The target is a bacterial NAD(P)-binding domain-containing protein, with residues given here without a prefix: MTRILIIGASGQISQEAIDLYLQNTDFDLTLLARNKAKLPEYDSNRVTIIEGDATDKNTVANALDNVDTVFVSSTGETLGAQAKTVIESMDDNGTKRLIFVTSLNTLHEVPGKFGEWNDENIGPYLAPFREATEAIESSDLDYTIFRPAWLTNYDEIDYEVTQRDEPFKGTEVSRKSVADLAVKISQDPKLHSKENIGLNKPNTDGDKPSWM

The starting antibody Fv, numbered sequentially along its heavy (H:) and light (L:) chains: VH: QVQLTESGPGLVAPSQSLSITCTVSGFSDDLGAIHWVRQPPGKGLEWLVVINVVGIKKYNSALKSRLSISKDNSKSQVFLKMNSLQTDDTAMYYCARGFSFQYWGQGTTLTVSS VL: DIELTQSPATLSVTPGDSVSLSCRASQSVYGYLHWYQQKSHESPRLLIKYATTLESGIPSRFSGSGSGTDFTLSINSVETEDFGMYFCQQVNTVPLTFGGGTKLEIK

Co-folded model of the target and the binder:
């Protein structure tokens, strides 16, 4: 039975992903969260919860038991260290498939006035994402990195992707859309193998997020 | 275009507290990210603190225990407070907007002297 | 904290000379480095943002290059209004530290 490890399980993208995994697949889930009290109760024997910090190698190693794919949707100042610990533990364990969520403009790839707006307003808050990206792209893992646009909570799946060397498109994307691609990659691990991709809702170009 | 203007007390005694205001005008958006930067006379620049567009604050860790930053969007103002002033806090205090630091105020001088 | 080391501390030149100013970071800041000019009793003026992008309104004789830890500001054919202090600043990692400056002065 396929097993997915979700790191940062209490986060909003992760919650959308858990729902889609349980609804649309027969996969088992291991959830890693720093505070398991933030997770809903799951009425399913498919879900295993581990409480711990993803910077702790023993925690990550235990969470990788029988795991086929790792999905990381976490934030904060330690995200670079989390990425390094996850990579080291996956190398030791032999698990290859990694899906890792970063952010638009992590590569300074957003063009035009929207790029300028992001540079002016978000800037150094992306440094942990840059550190994580460098570590992942230097690894031997079979990774896919997501750079989603500004996140919405719309109940929709509507997105397009851009490659690492393409200009970033759009301004927004739903958390459910990001989660949907993670589920699709888990069902077809060759999809977007060794890619760093932007995610956006089509036809949302603009100089800033519409609600700003 | 965007303009920033600092205002503050000018002269304060050691051990007292400072409050400096940055007033931001000439923009079509919200305040954006606002930084405080200081420069002692004849010396280099020291970054102090930022409050970003969504209200998240980051501090120079060396000064964090003495600093606070807040904003009032309705008045387009950002406030710097600094406690326990010492003579080596004497400097020009600037506010700046954005992480490109394109827009700077003219600065306001703080002298800490007994 | 990321330390930025600027060299030389002082550079004496004649108008018309071309010069290069160095900024070295203690660890990678990728391309997140700005260059400023500051004249006496004035606020810093942004010249180059993100290592290589010329700020609007800045003369094309200014250019920036480098990435990672080693950065250069170049001035092609120095003019009399270019004399003053030059600072670099990294904006990758809080605190957003500045270099100690290079004084560009007339010979």
């Amino acid at each position: 039975m396929t097993r997915i490890l979700i790191i940062g399980a209490s986060g909003q993208i992760s919650q959308e992903a858990i729902d889609l995994y349980l609804q649309n697949t027969d996969f088992d889930l291991t959830l890693l969260a720093r505070n398991k009290a933030k997770l809903p109760e799951y009425d399913s024997n498919r879900v295993t919860i581990i409480e711990g910090d993803a910077t702790d190698k023993n925690t990550v190693a235990n969470a990788l038991d029988n795991v086929d794919t790792v999905f990381v949707s976490s934030t904060g100042e330690t995200l670079g260290a989390q990425a390094k610990t996850v990579i080291e533990s996956m190398d030791d364990n032999g698990t290859k498939r990694l899906i890792f969520v970063t952010s638009l403009n992590t590569l300074h790839e957003v063009p035009g006035k929207f790029g300028e707006w992001n540079d002016e307003n978000i800037g150094p808050y992306l440094a942990p994402f840059r550190e994580a990206t460098e570590a992942i792209e230097s690894s031997d893992l079979d990774y896919t990195i997501f750079r989603p646009a500004w996140l919405t909570n719309y109940d929709e799946i509507d997105y397009e992707v851009t490659q690492r060397d393409e200009p970033f498109k759009g301004t927004e994307v739903s958390r459910k859309s990001v989660a949907d691609l993670a589920v699709k990659i888990s069902q077809d691990p060759k999809l977007h193998s060794k890619e760093n991709i932007g995610l956006n809702k089509p036809n949302t170009d603009g100089d800033k997020p519409s609600w700003m | 275009q965007v303009q920033l203007t600092e205002s503050g007390p000018g002269l304060v005694a050691p051990s007292q507290s400072l409050s400096i205001t940055c007033t931001v005008s000439g923009f079509s958006d919200d305040l954006g990210a606002i930084h405080w930067v200081r420069q002692p006379p004849g010396k280099g620049l020291e970054w102090l603190v930022v409050i970003n567009v969504v209200g998240i604050k980051k501090y120079n860790s060396a000064l964090k225990s003495r600093l606070s930053i807040s904003k009032d969007n309705s008045k387009s103002q950002v406030f710097l407070k600094m406690n326990s002033l010492q003579t080596d806090d004497t400097a020009m205090y600037y506010c700046a907007r954005g992480f490109s630091f394109q827009y700077w105020g003219q600065g306001t001088t703080l002298t800490v002297s007994s | 904290d990321i330390e930025l080391t600027q060299s030389p501390a002082t550079l004496s030149v004649t108008p018309g000379d071309s010069v290069s100013l160095s900024c070295r970071a203690s660890q990678s800041v990728y391309g997140y480095l700005h260059w400023y000019q500051q004249k006496s009793h004035e606020s810093p003026r942004l010249l180059i943002k993100y290592a290589t992008t010329l700020e609007s309104g800045i003369p094309s004789r200014f250019s920036g290059s480098g990435s990672g830890t080693d950065f250069t500001l170049s001035i092609n054919s120095v003019e009399t209004e270019d004399f003053g202090m030059y600072f670099c600043q990294q904006v990758n990692t809080v605190p957003l530290t500045f270099g100690g400056g290079t004084k560009l002065e007339i010979k």

All structures and outcomes here are computed predictions, not laboratory measurements.

## Variant 1

H:p.Lys58Arg replaces a CDR-H2 lysine that forms a salt bridge with Glu77 and rests against Tyr125. H:p.Gly98Asn adds a side chain where CDR-H3 grazes Glu120. Together they are predicted to destabilize the complex, and the starting design stays.

H:Arg58 keeps Tyr125 but lacks the salt bridge, while H:Asn98 presses against Glu120. The lost ion pair or crowding at the former glycine could be responsible.

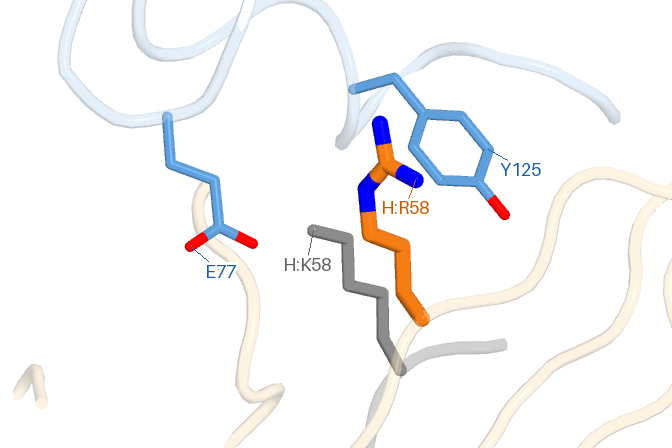
H:p.Lys58Arg near Glu77 and Tyr125, with the old side chain gray, the new one orange and target residues blue. Dashes in these pictures mark polar contacts in a single prediction; the text counts only contacts that most of the models share.

## Variant 2

H:p.Asp29Gly removes a CDR-H1 salt bridge to Lys208, and H:p.Val53Ile enlarges a CDR-H2 residue lying against Asn121. Predicted stability is essentially unchanged, so neither is kept.

H:Gly29 makes no lasting contact, whereas H:Ile53 reaches Trp117 as well as Asn121. Either the bridge contributes little or the added packing offsets its loss.

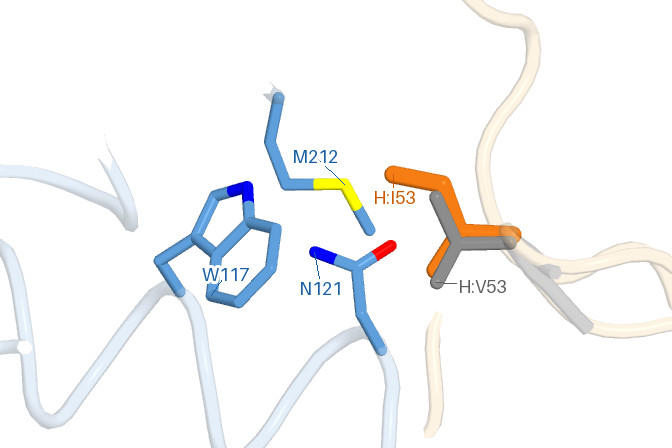
H:p.Val53Ile with Trp117, Asn121 and Met212.

## Variant 3

H:p.Val54Glu alters a CDR-H2 residue that skims Met212. In CDR-L3, L:p.Asn92Tyr replaces a hydrogen-bond partner of Arg130. The pair is predicted to stabilize the complex and becomes the best design so far.

H:Glu54 meets the strand residue Trp150, and L:Tyr92 covers the helical Ala127. H:Val50 also gains Tyr125, although L:Tyr50 draws back from His108 and Asp119. The longer side chains may bury enough surface to outweigh the missing hydrogen bond, but their shares cannot be separated.

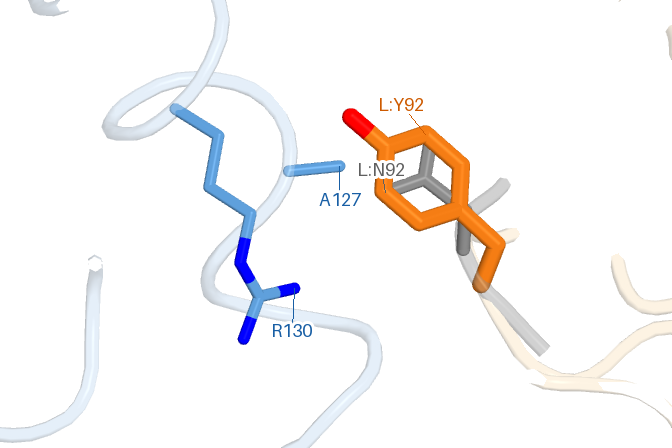
L:p.Asn92Tyr beside Ala127 and Arg130.

## Variant 4

L:p.Tyr32Arg exchanges a CDR-L1 tyrosine that lies against Arg130 and hydrogen-bonds to it. This substitution alone is predicted to stabilize the complex, and it is carried forward.

L:Arg32 leaves Arg130, contacts the loop residue His108 and forms a salt bridge with Asp119. A long cationic side chain probably suits this acidic spot, offering a charge pairing that tyrosine cannot.

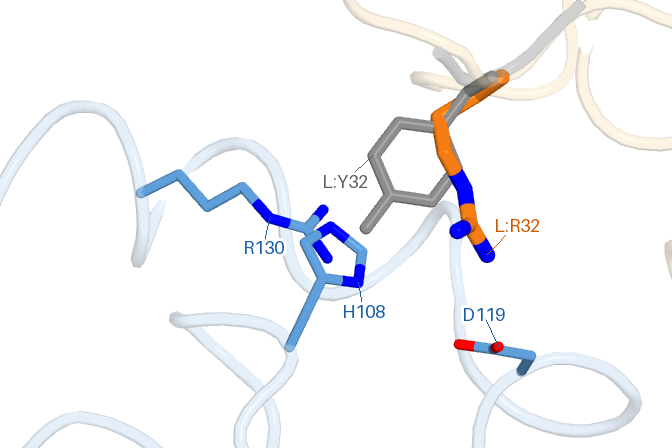
L:p.Tyr32Arg among His108, Asp119 and Arg130.

## Variant 5

H:p.Lys58Arg returns, at a lysine that now touches only Tyr125. With it comes L:p.Thr93Ser, at the fringe of Pro124 and Ala127. The combination is predicted to stabilize the complex, and both join the best design so far.

H:Arg58 spans Glu77 and Tyr125, though without a salt bridge, and L:Ser93 remains peripheral. The broad guanidinium group may improve packing, but the serine's effect is not isolated. Unlike in variant 1, the lysine had no ion pair to lose.

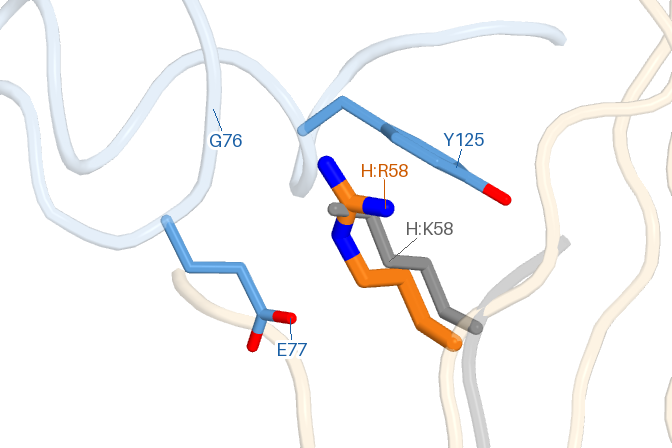
H:p.Lys58Arg with Gly76, Glu77 and Tyr125.

## Variant 6

L:p.Tyr50Glu changes a CDR-L2 residue brushing Asp119 and Glu120, while L:p.Ser93Glu changes one brushing Pro124 and Ala127. These substitutions are predicted to destabilize the complex and are dropped.

L:Glu50 finds no stable partner. L:Glu93 settles against Ala127, but L:Tyr92 loses that residue and L:Tyr30 loses Arg130 and Glu134. New backbone hydrogen bonds to Pro124 and Tyr125 apparently do not compensate. Repulsion between L:Glu50 and the acidic patch may contribute.

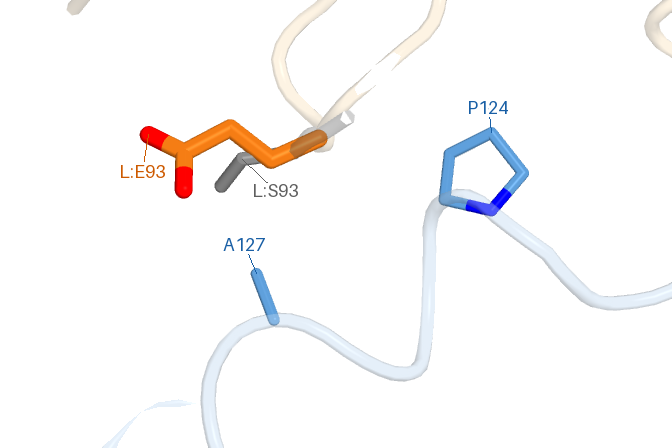
L:p.Ser93Glu beside Pro124 and Ala127.

## Variant 7

H:p.Phe99Met replaces the CDR-H3 ring that nestles against Glu120, Asn121, Ile122, Pro124 and Tyr125. L:p.Arg32Tyr reverts the residue touching His108 and Asp119. The result is predicted to destabilize the complex severely, and neither is retained.

H:Met99 preserves backbone hydrogen bonding with Glu120 but misses Ile122. L:Tyr32 trades the salt bridge for hydrogen bonds to His108 and Arg130, and L:Tyr30 loses Arg130 and Glu134. Both poorer helix packing and the missing charge pair are plausible causes.

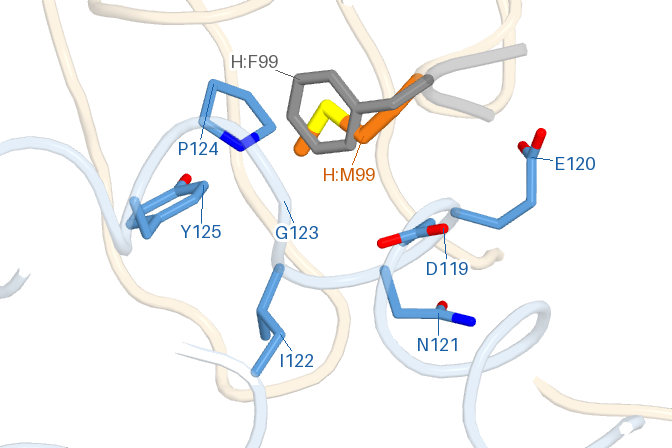
H:p.Phe99Met along the target stretch from Asp119 to Tyr125.

## Variant 8

H:p.Gly98Asn revisits the glycine beside Glu120, now with L:p.Val94Thr, at a valine in faint contact with Pro124. The model predicts that they destabilize the complex, so both are discarded.

H:Asn98 again presses on Glu120, L:Thr94 only skims Glu77 and Pro124, and H:Val50 loses Tyr125. Since variant 1 shares the asparagine, suspicion falls on it: this position may need glycine's small size or backbone freedom.

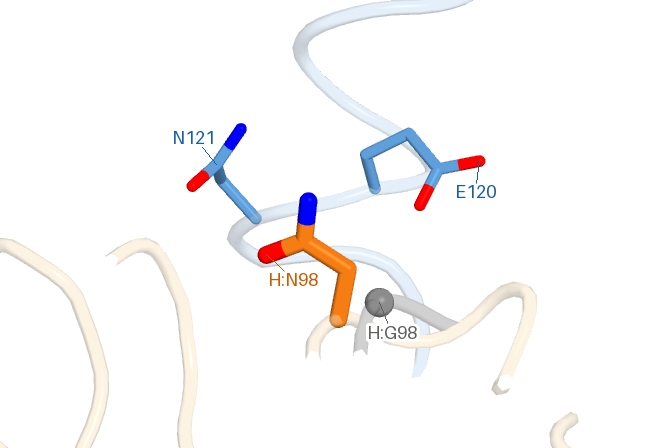
H:p.Gly98Asn near Glu120 and Asn121.

## Variant 9

H:p.Phe99Met is now made alone, removing the ring that lies along the helical surface from Glu120 to Tyr125. It is predicted to destabilize the complex strongly and is not adopted.

The backbone bonding to Glu120 survives, but H:Met99 misses Asn121 and Ile122, and L:Tyr30 again loses Arg130 and Glu134. Hydrophobicity alone seems insufficient: a flat, rigid ring probably fills this site as a flexible thioether cannot. This substitution could account for much of variant 7's decline.

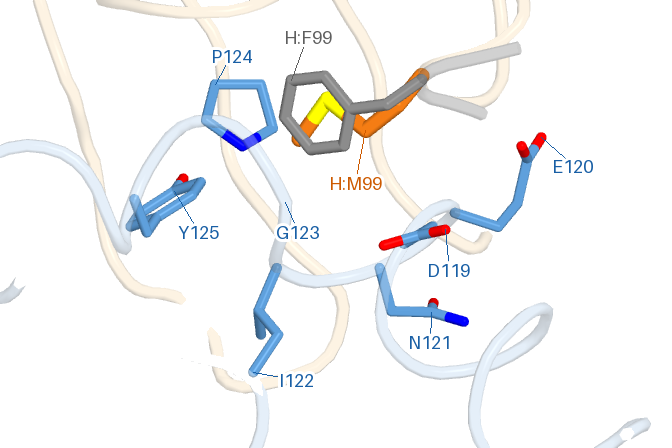
H:p.Phe99Met with Glu120, Asn121, Ile122, Pro124 and Tyr125.

## Variant 10

H:p.Arg58Lys reverts the arginine touching Glu77 and Tyr125, and L:p.Arg32Tyr reverts the one touching His108 and Asp119. Undoing both is predicted to destabilize the complex, so the arginines stay.

H:Lys58 regains its salt bridge with Glu77, while L:Tyr32 returns to Arg130 and abandons Asp119. Consistent with variant 4, the Asp119 pairing appears to be the more valuable one.

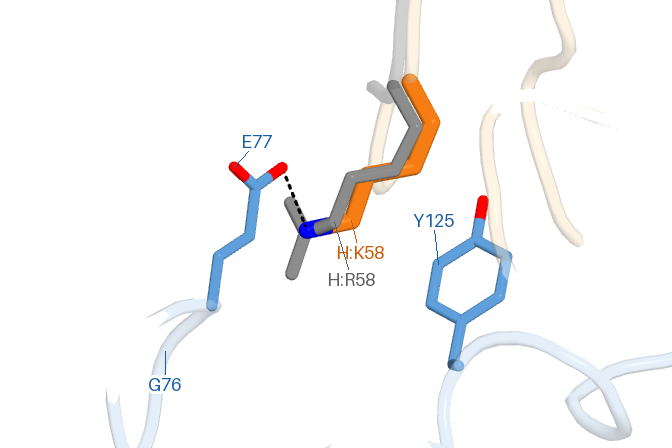
H:p.Arg58Lys near Gly76, Glu77 and Tyr125.

## Variant 11

H:p.Ile56Phe alters a CDR-H2 residue that holds Tyr125 through packing and a backbone hydrogen bond. L:p.Val94Ala trims a marginal neighbor of Pro124. A large destabilization of the complex is predicted, and the pair is set aside.

H:Phe56 keeps both interactions, but H:Val50 loses Tyr125, L:Tyr30 loses Arg130, and L:Ala94 has no persistent contact. A changed fit around Tyr125 is possible, though these modest shifts do not readily explain so large a loss.

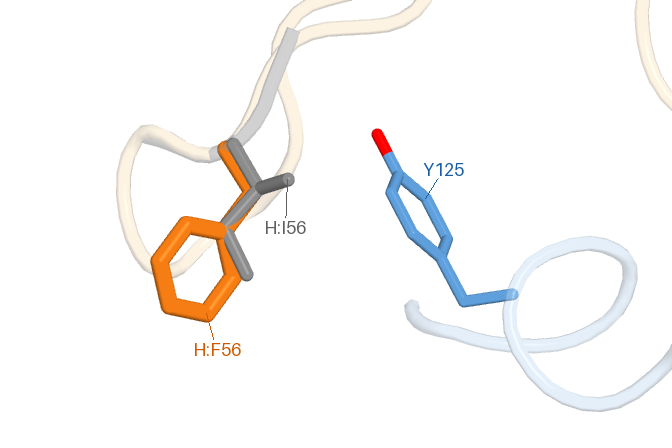
H:p.Ile56Phe against Tyr125.

## Variant 12

H:p.Ile51Leu changes a CDR-H2 residue at the edge of Tyr125, and H:p.Gly98Thr puts a branched side chain on the glycine grazing Glu120. This variant is predicted to destabilize the complex and goes no further.

H:Leu51 stays marginal. H:Thr98 contacts Glu120, and nearby H:Ser100 loses its hydrogen bonds to that glutamate, merely resting against it. The threonine may disturb how CDR-H3 holds Glu120.

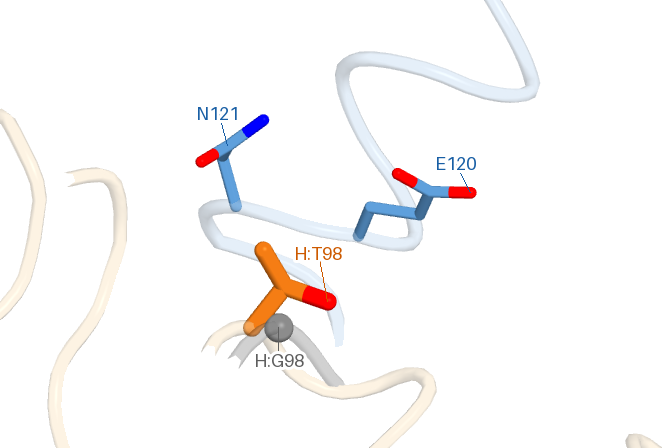
H:p.Gly98Thr near Glu120 and Asn121.

## Variant 13

H:p.Ile56Leu shifts the branch point of the side chain against Tyr125, while L:p.Tyr92Leu removes the ring now covering Ala127 and Arg130. Jointly they are predicted to destabilize the complex markedly, and neither is kept.

H:Leu56 retains its contacts, but L:Leu92 only brushes Pro124, Ala127 and Arg130, and L:Tyr30 loses Arg130. Reduced coverage of this helix is a likely cause, although variant 11 also raises the possibility that H:Ile56 is sensitive to shape.

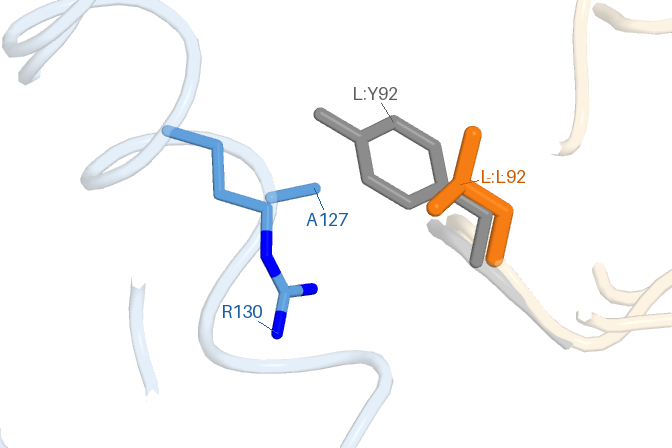
L:p.Tyr92Leu beside Ala127 and Arg130.

## Variant 14

H:p.Ser100Asp replaces a hydrogen-bond partner of Glu120, and L:p.Tyr92Trp enlarges the ring over Ala127 and Arg130. The prediction is that they destabilize the complex, leaving the best design so far in place.

H:Asp100 loses the hydrogen bonds and brings its negative charge close to Glu120. L:Trp92 keeps Arg130 but not Ala127, and L:Tyr30 loses Arg130 and Glu134. Charge repulsion and an ill-fitting indole may both contribute.

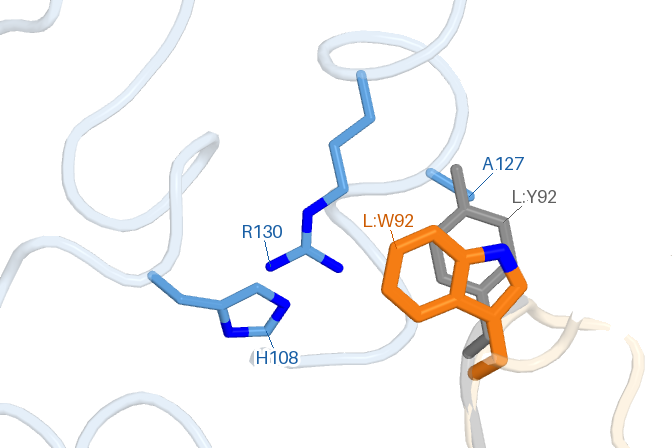
L:p.Tyr92Trp with His108, Ala127 and Arg130.

## Variant 15

H:p.Phe99Lys puts a charge in place of the ring lying between Glu120 and Tyr125. L:p.Tyr92Phe removes the hydroxyl from the residue over Ala127 and Arg130. They are predicted to destabilize the complex greatly and are not carried forward.

The model cannot place this antibody reliably, so no new contacts can be assigned. Given variant 9, losing H:Phe99 is the likelier cause.

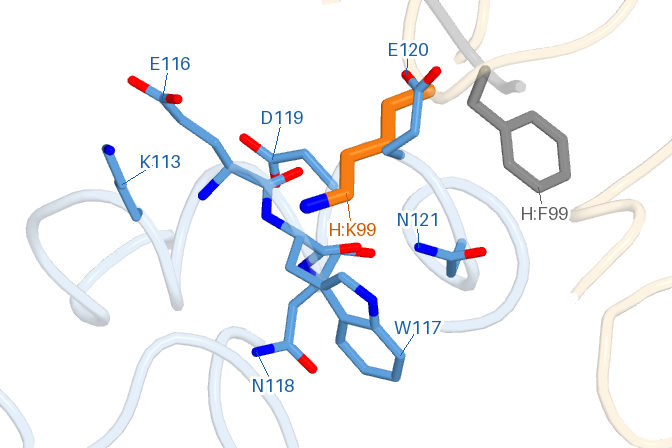
H:p.Phe99Lys, with the variant laid onto the earlier design's pose, near Trp117, Asp119, Glu120 and Asn121.

## Variant 16

H:p.Ile51Leu is made alone, at the residue that just reaches Tyr125. It is predicted to leave the stability of the complex about the same, and isoleucine stays.

H:Leu51 is equally peripheral. Its neutrality points to H:p.Gly98Thr as the source of the decline in variant 12.

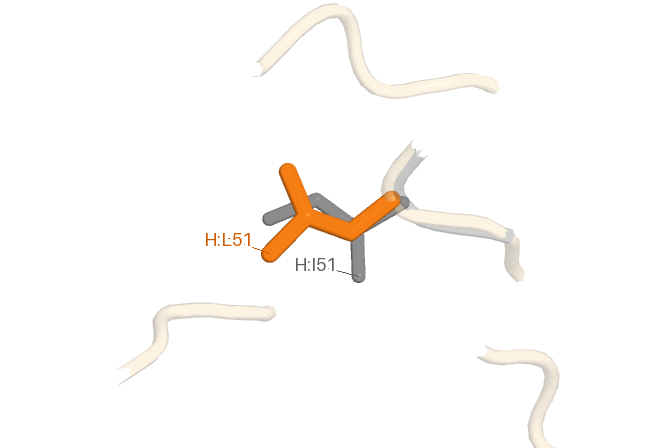
H:p.Ile51Leu, with no target residue close enough to be drawn.

## The resulting design

The best overall is variant 5, which carries H:p.Val54Glu, H:p.Lys58Arg, L:p.Tyr32Arg, L:p.Asn92Tyr and L:p.Thr93Ser. It has a confidently modelled interface and is predicted to form a far more stable complex than the starting design.

Its sequence is: VH: QVQLTESGPGLVAPSQSLSITCTVSGFSDDLGAIHWVRQPPGKGLEWLVVINVEGIKRYNSALKSRLSISKDNSKSQVFLKMNSLQTDDTAMYYCARGFSFQYWGQGTTLTVSS VL: DIELTQSPATLSVTPGDSVSLSCRASQSVYGRLHWYQQKSHESPRLLIKYATTLESGIPSRFSGSGSGTDFTLSINSVETEDFGMYFCQQVYSVPLTFGGGTKLEIK

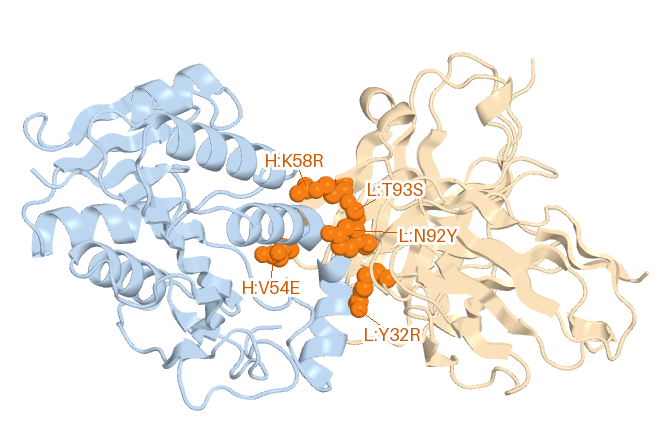
The whole final complex, with the target pale blue, the binder pale orange and side chains that differ from the start as orange spheres.

## What the target wants

The predictions favor a binder centered on the helical surface from Asp119 to Glu134. H:Phe99 supplies an aromatic anchor there, the small polar H:Ser100 hydrogen-bonds to Glu120, and the cationic L:Arg32 pairs with Asp119. H:Val50, H:Asn52, H:Ile56 and H:Arg58 surround Tyr125, while L:Leu96 meets Pro124. Tyrosines suit the other end, with L:Tyr92 over Ala127 and Arg130 and L:Tyr30 bonded to Glu134. The long H:Glu54 extends the interface to Trp150.

The clearest change to avoid is replacing the ring of H:Phe99. The predictions also disfavor side chains at H:Gly98, acidic residues facing Asp119 and Glu120, and reshaping H:Ile56 or L:Tyr92, although that evidence comes from paired substitutions.